# Shaping a nanobody against superoxide reductase

The target is a bacterial superoxide reductase: MPDRRTFLKSSFAAAAAALMGTGSAEAADSSLLGSVVYTAEHPGKWTQKEGSHAPVITVEGNTVKVQTNHPMTEKHFVVRHTLVLADGVVQGSRTFNAGDPEAVSTYELPEGYTGVVIATSFCNLHDLWLTETRI

The starting binder is a nanobody: QVQLVETGGGSVQAGDSLTLSCAASERIDSFYRLGWYRQVPGKEREPVAALWAEAPGPNYADSVEGRFTISRDNAKNTMYLRMSSLKPEDTAVYYCAALRIPNPYSFKEYWGQGTQVTVSS

Here is the predicted structure of the unmutated complex.
């Protein structure tokens, strides 16, 4: 299985078990990432939309800023951000109004937190995007 | 190095109008997002208005909708904020900002030095 495509580390820590047959694992990988949930690395049908849809995470001290560089109109906008930590713990979320000037949200981490940080960004027309970093 | 320079600030009375200008050192149509922000001392900088390369129209903060208009003139390489029906609450330092998305993993923001707007009762 030398060239198996990997899910995003934190949100898909599925075991890469030693496989006697690879068909199931390959199908599972392709059925979610790049087809249901999108990233800059796996935009699927949304190629060329990565820069305007994948959220950008900035960490400064204990503060995390999530920014999606996307227009905000009644028919096409970023609906919601969620910040997710290790073990699927939701640290916070922000729901936007279509007319908001920007899709930016800010969160405080638990004191001393290290580990995965996942930002999700949901666009009403171009689906759910996520970005992962590790602190 | 992208440079943005605001002009047009000043002191006015409530109800007056002002137009701010933001001259860019590079083509203004090369940015993905153009915007105006403002900051009252002791408070965080807040967005006021934005213009997007791929959107049909601008966005405005609720507090200025109907009173302020963002626009641009590509030939003059300048962005504007026309402010009408000014209120004392509009008193702030106003900054223009521009954004590029050089790749899907990041963005680059450029900021002007700011221009003071003071609105007296």
């Amino acid at each position: 299985m030398p060239d198996r495509r990997t899910f995003l580390k934190s949100s898909f820590a599925a075991a890469a078990a030693a496989l006697m047959g690879t068909g199931s694992a390959e199908a599972a990988d392709s059925s979610l990432l790049g087809s249901v949930v999108y990233t800059a690395e796996h935009p699927g049908k949304w190629t060329q939309k990565e820069g305007s849809h994948a959220p950008v995470i900035t960490v400064e001290g204990n503060t995390v800023k999530v920014q999606t560089n996307h227009p905000m109109t009644e028919k096409h906008f970023v609906v919601r951000h969620t910040l997710v930590l290790a073990d699927g713990v939701v640290q916070g979320s922000r729901t936007f109004n279509a007319g908001d000037p920007e899709a930016v949200s800010t969160y405080e981490l638990p004191e001393g937190y290290t580990g995965v940080v996942i930002a999700t960004s949901f666009c009403n027309l171009h689906d759910l995007w996520l970005t992962e970093t590790r602190i | 190095q992208v440079q943005l320079v605001e002009t047009g600030g000043g002191s006015v009375q409530a109800g007056d109008s002002l137009t701010l200008s933001c001259a860019a050192s590079e083509r203004i149509d090369s940015f993905y997002r153009l915007g105006w922000y403002r900051q009252v001392p002791g408070k965080e900088r807040e967005p006021v208005a934005a213009l997007w390369a791929e959107a049909p129209g601008p966005n405005y903060a609720d507090s200025v909708e109907g009173r302020f208009t963002i626009s641009r003139d590509n030939a003059k390489n300048t962005m504007y904020l026309r402010m009408s029906s000014l209120k004392p609450e509009d008193t702030a330092v106003y900054y223009c900002a521009a954004l590029r998305i050089p790749n899907p993993y990041s963005f680059k923001e450029y900021w002007g030095q700011g221009t003071q707007v003071t609105v007296s009762s």

The site includes target residues Q48 to S52, the stretch from Q67 to T73, and the region from N97 to E108. Numbering runs sequentially along each chain, without an antibody scheme. Nothing here is measured: structures and binding effects alike are computed predictions.

Each round mutates the working design, the best binder so far. Mutations are always in the binder.

## CDR3 and CDR1

Q: Round 1 combines I101F and F107R. I101 rests on target G51 and N69, and F107 on target V56, Q67 and N69. Does predicted binding drop?

A: Yes, steeply, and the starting design stays. No reliable pose emerges. Added bulk or a charge replacing a packing ring could be responsible.

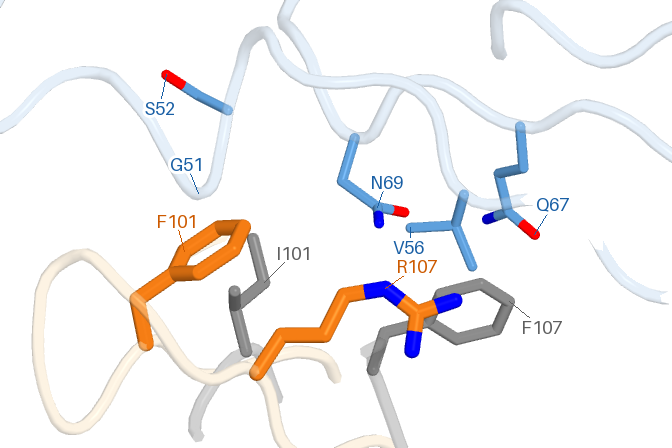
I101F and F107R near target G51, V56, Q67 and N69, with old side chains gray, new ones orange and target residues blue. Only one of the repeated predictions is pictured each time, with dashes for its possible hydrogen bonds; the text follows the consensus of the predictions, so the two can differ.

Q: Round 2 tries K108T, at a position with no steady target contact. Which way does predicted binding move?

A: It holds about level, and the mutation is not kept. Threonine makes no lasting contact either.

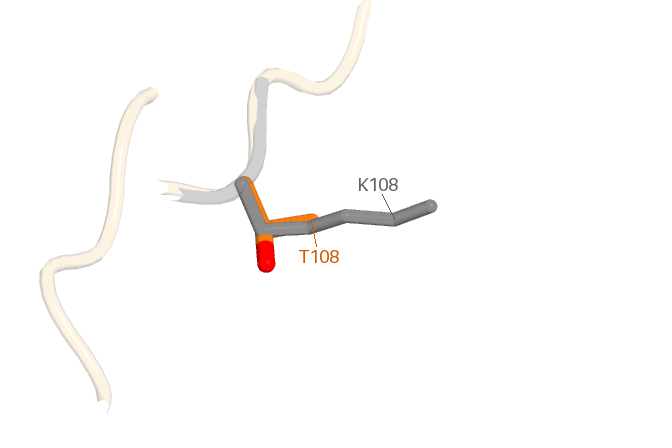
K108T, with no target residue close enough to draw.

Q: Round 3 pairs I101A with E109Q. I101 lies against target G51 and N69, while E109 just grazes target Q67. Does the pair tend to improve or spoil binding?

A: It improves predicted binding and becomes the working design. Neither new residue holds a contact, but the pose shifts. Binder Y32 now hydrogen-bonds to the target N69 backbone, and binder Y37 and A50 pack on target E102 and P101, respectively, while some contacts with target E50, P71 and M72 go. A smaller residue at 101 may let the binder settle differently, though this round cannot separate the mutations.

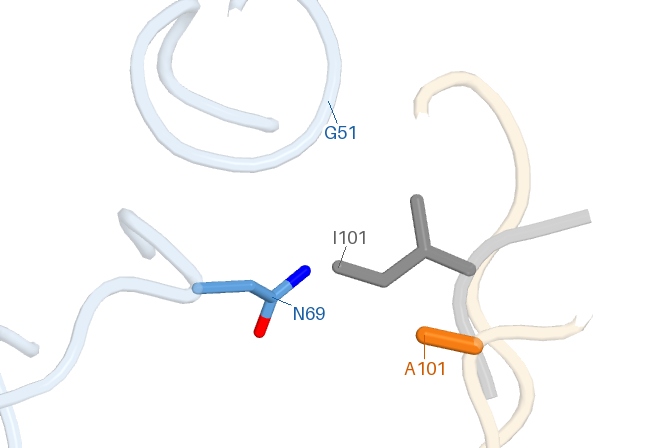
I101A beside target G51 and N69.

Q: Round 4 makes Y32F and R100W. Y32 bonds to the target N69 backbone and leans on target P71; R100 has no steady partner. Should binding be kept, gained or lost?

A: A large loss is predicted, so both are dropped. The complex has no dependable pose. The missing hydroxyl or the bulky tryptophan in CDR3 might be the cause.

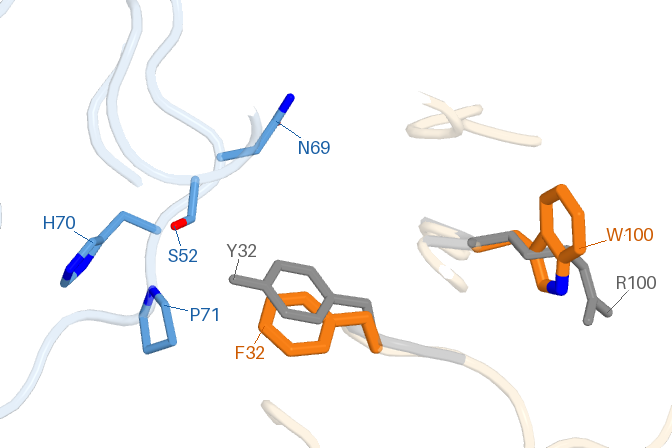
Y32F and R100W laid onto the earlier pose, near target S52, N69, H70 and P71.

Q: Round 5 brings P104Y and F107Y. P104 touches target Q48 and shares a backbone hydrogen bond with target G51; F107 covers target G51 and N69. Does modelled binding fall?

A: Yes, and the working design stands. Y104 moves to target A40, Y107 lies on target Q67 and N69, and binder Y105 leaves target E50. The loop seems to have slid from its seat.

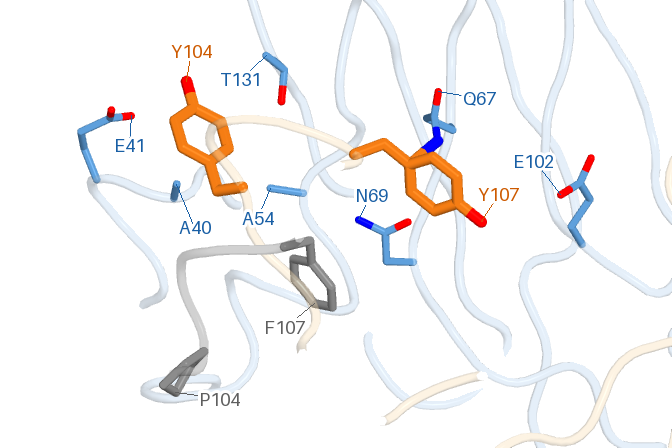
P104Y and F107Y near target A40, Q67 and N69, with the old binder laid onto the new pose.

Q: Round 6 joins I28T and K108T, neither at a steady contact. In which direction does predicted binding go?

A: Upward, and both are carried forward. Neither threonine engages the target. Framework P47 gains target V104, while binder Y32 and N59 lose bonds to the backbones of target N69 and A98. These contacts do not explain the gain. K108T alone was neutral, which hints at I28T, but that was in a different background.

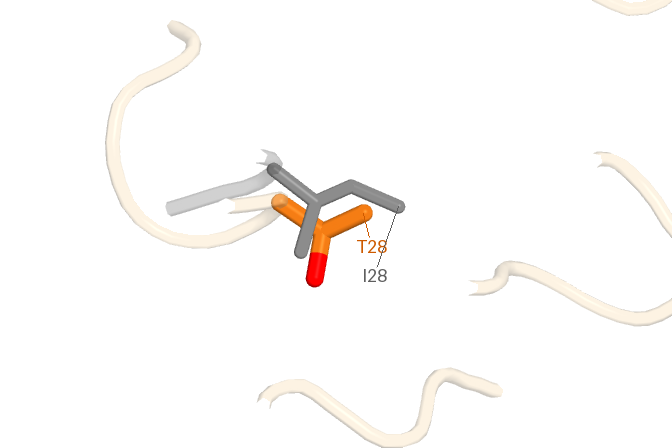
I28T, with no target residue near enough to show.

## CDR2 and the target's two prolines

Q: Round 7 tests N59Y. N59 hydrogen-bonds to the backbones of target M72 and D100 and packs on target G99 and D100. Is this likely to help or harm binding?

A: It harms predicted binding greatly and is discarded. The binder adopts another pose, with Y59 on target S52, H70, P71 and H76. Asparagine's compact amide can bridge two backbone segments, which a long ring probably cannot.

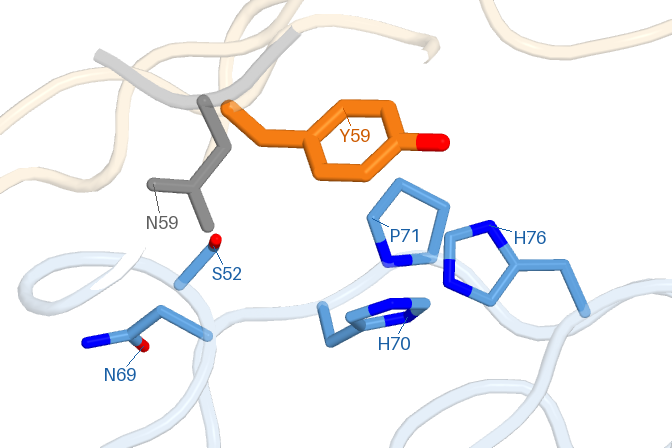
N59Y near target S52, H70, P71 and H76, with the old binder laid onto the new pose.

Q: Round 8 couples W52S with N59R. W52 spreads over target N69, H70, P71 and E102 and bonds to the target P101 backbone; N59 links target M72 and D100. Would you expect binding to hold, rise or fall?

A: It is predicted to fall sharply, and neither is kept. No convincing pose remains. Serine offers little packing surface, and arginine may be too long for the bridge.

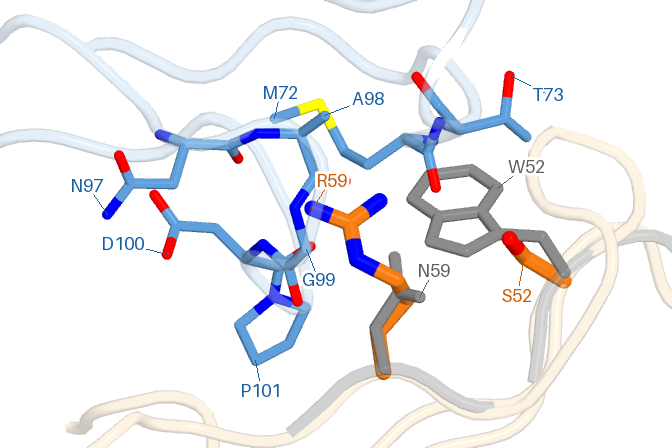
W52S and N59R laid onto the earlier pose, near target M72, T73 and N97 to P101.

Q: Round 9 tries W52Y alone, changing the ring that covers target N69 to P71 and bonds to target P101. Does computed binding drop?

A: Yes, severely, so W52 stays. The model cannot place the binder with confidence. Being aromatic is apparently not enough: tyrosine lacks both the breadth of tryptophan and its ring NH donor.

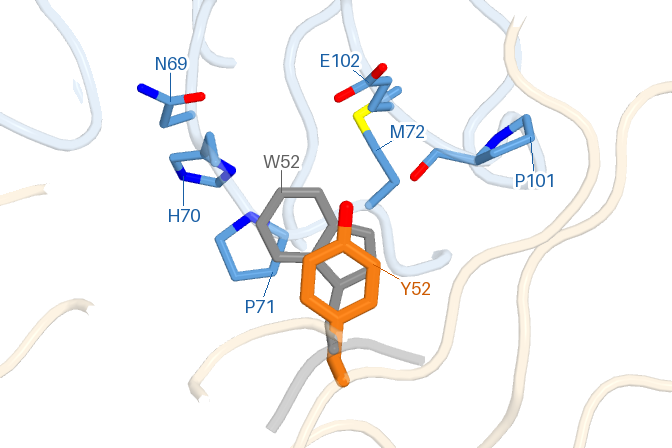
W52Y laid onto the earlier pose, among target N69 to M72, P101 and E102.

## Around target G51, Q67 and E102

Q: Round 10 makes P104Y by itself, where proline meets target Q48 and the target G51 backbone. Where does predicted binding head?

A: Downward, and the proline is retained. Y104 keeps both contacts and new hydrogen bonds appear elsewhere, although binder P47 leaves target V104 and binder F107 leaves target S52. The contacts give no clear explanation; proline may help by stiffening CDR3.

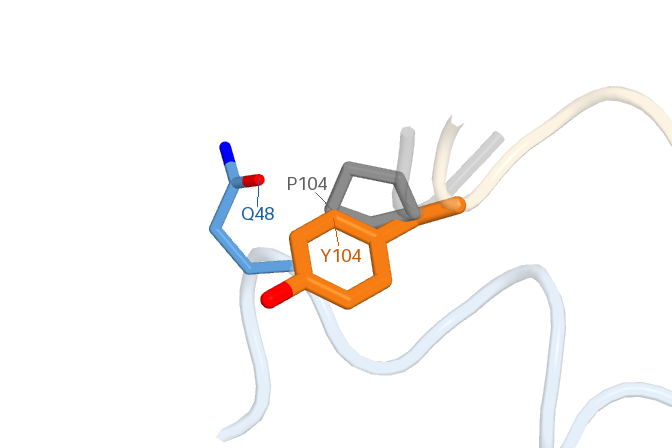
P104Y beside target Q48.

Q: Round 11 combines R33P and N59Y. R33 forms a salt bridge with target E102, and N59 bonds to target M72 and D100. Do they improve or spoil binding?

A: They spoil predicted binding badly and are set aside. In a changed pose, P33 has no steady contact and Y59 again sits by target H76, now hydrogen-bonding to it. N59Y alone was already very costly, so the share due to R33P is unknown.

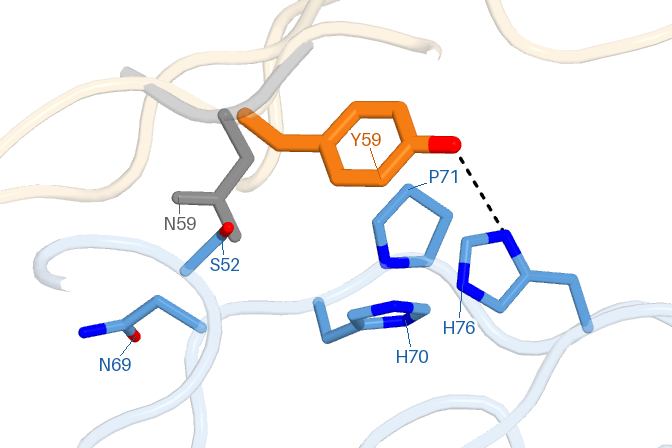
N59Y by target S52, H70, P71 and H76, with the old binder laid onto the new pose.

Q: Round 12 applies Q109E, restoring the original residue where glutamine has no steady contact. Is binding expected to stay, grow or shrink?

A: It is expected to grow, and this becomes the working design. E109 hydrogen-bonds to target Q67, which seems to outweigh the like charge of nearby target E102. This also suggests that I101A drove the gain in round 3.

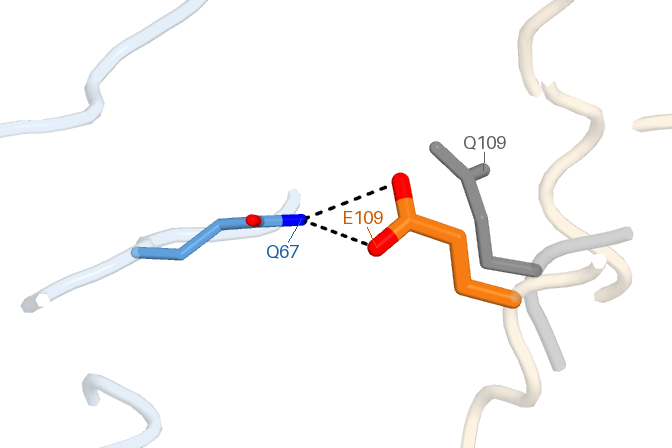
Q109E beside target Q67.

Q: Round 13 puts R33D at the salt bridge with target E102. Does predicted binding decline?

A: Yes, drastically, and R33 is kept. No trustworthy pose is found. Aspartate probably turns attraction into repulsion.

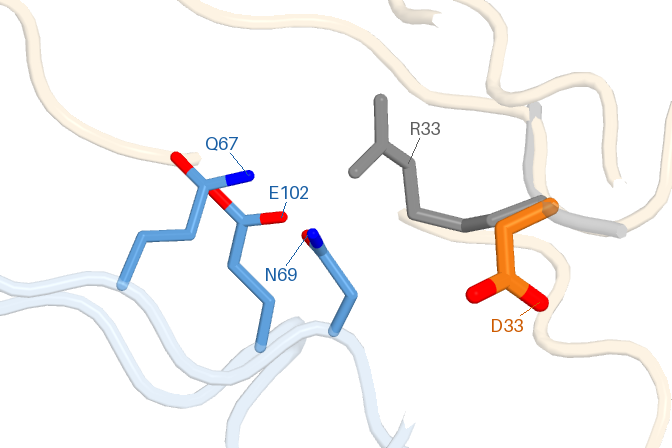
R33D laid onto the earlier pose, near target Q67, N69 and E102.

## The loops around target N69 and P71

Q: Round 14 pairs W52S with L99T. W52 spans target N69 to P71, P101 and E102, and L99 also rests on target N69. Which way does modelled binding shift?

A: Far downward, leaving the working design unchanged. The pose becomes uncertain, as with every replacement of W52. Losing that ring may suffice, so little can be said of L99T.

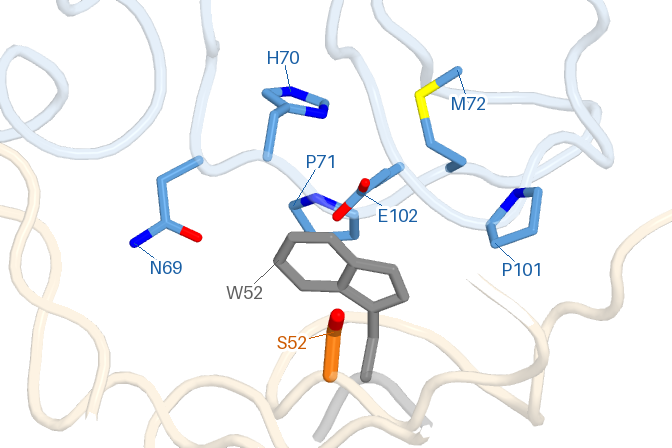
W52S among target N69 to M72, P101 and E102.

Q: Round 15 makes Y32V and R33E. Y32 packs on target P71, and R33 pairs with target E102. Is the effect on binding favorable or unfavorable?

A: The prediction is strongly unfavorable, and both are dropped. No pose is well supported. An acid facing target E102 echoes round 13, though losing the Y32 ring may contribute.

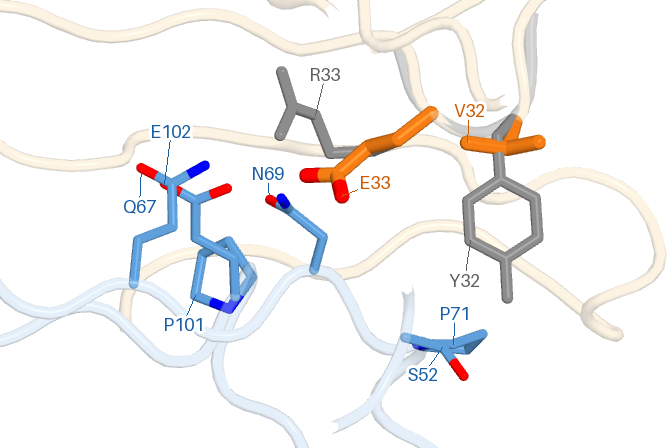
Y32V and R33E laid onto the earlier pose, near target N69, P71, P101 and E102.

Q: Round 16 tries A50N, where alanine sits against target P101. Should binding be kept, gained or lost?

A: Much is predicted to be lost, so A50 stays. N50 still packs on target P101 and adds a bond to its backbone, but binder Y32, Y105 and F107 lose packing on target P71, Q48 and S52, respectively. The larger polar side chain may disturb the wider fit.

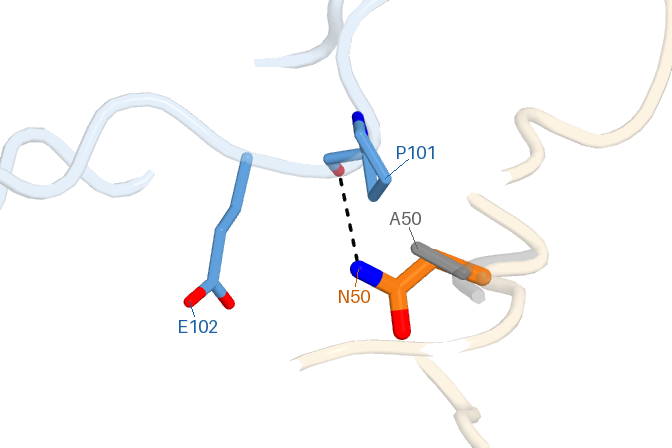
A50N beside target P101 and E102.

Q: Round 17 combines P104V and F107Y. P104 meets target Q48 and G51, and F107 lies on target G51, S52 and N69. Does predicted binding drop?

A: Yes, and neither is adopted. V104 moves to target A40, and Y107 hydrogen-bonds to target Q67 as binder E109 loses that bond. Binder Y105 leaves target Q48 and E50. As in round 5, the loop appears displaced, and neither mutation can be singled out.

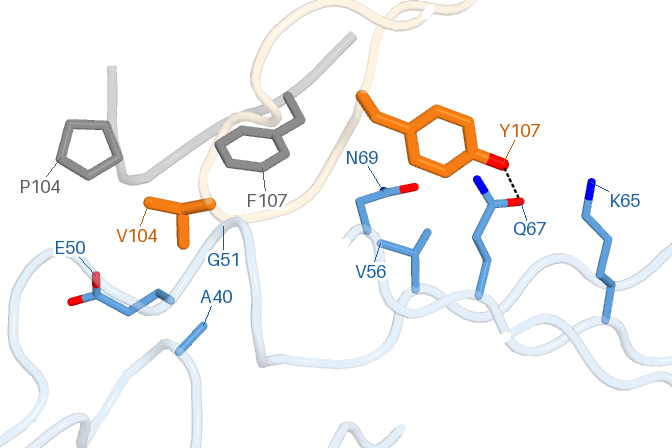
P104V and F107Y near target A40, G51, V56, Q67 and N69.

## What the target asks of a binder

The best design comes from round 12 and differs from the start by I28T, I101A and K108T. Its predicted binding is far better, and its interface is modelled with confidence: QVQLVETGGGSVQAGDSLTLSCAASERTDSFYRLGWYRQVPGKEREPVAALWAEAPGPNYADSVEGRFTISRDNAKNTMYLRMSSLKPEDTAVYYCAALRAPNPYSFTEYWGQGTQVTVSS

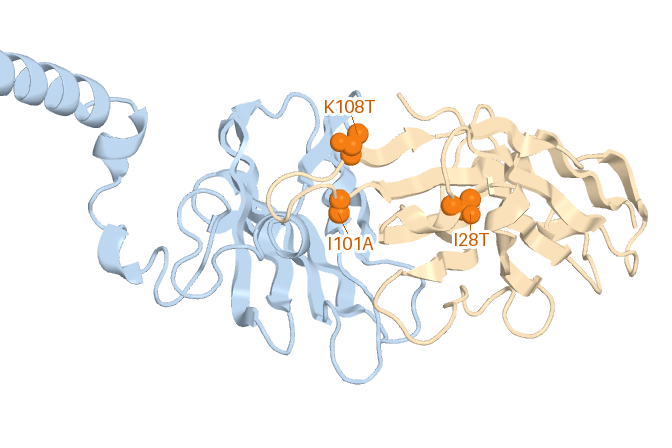
The final complex, with the target pale blue, the binder pale orange and side chains that differ from the start as orange spheres.

The predictions favor a binder with W52 covering target N69 to P71, N59 bridging the backbones of target M72 and D100, and a small A50 against target P101. They favor a positive R33 opposite target E102, which binder Y37 also hydrogen-bonds.

In CDR3, they favor proline at 104 by target Q48 and G51, glutamate at 109 for target Q67, and probably a small residue at 101. Binder Y32 and F107 supply ring packing, though neither is tested alone.

The changes to avoid are acids at 33, smaller side chains at 52, larger ones at 50 or 59, and replacements for P104. An extra hydrogen bond is no guarantee of better predicted binding when the surrounding packing gives way.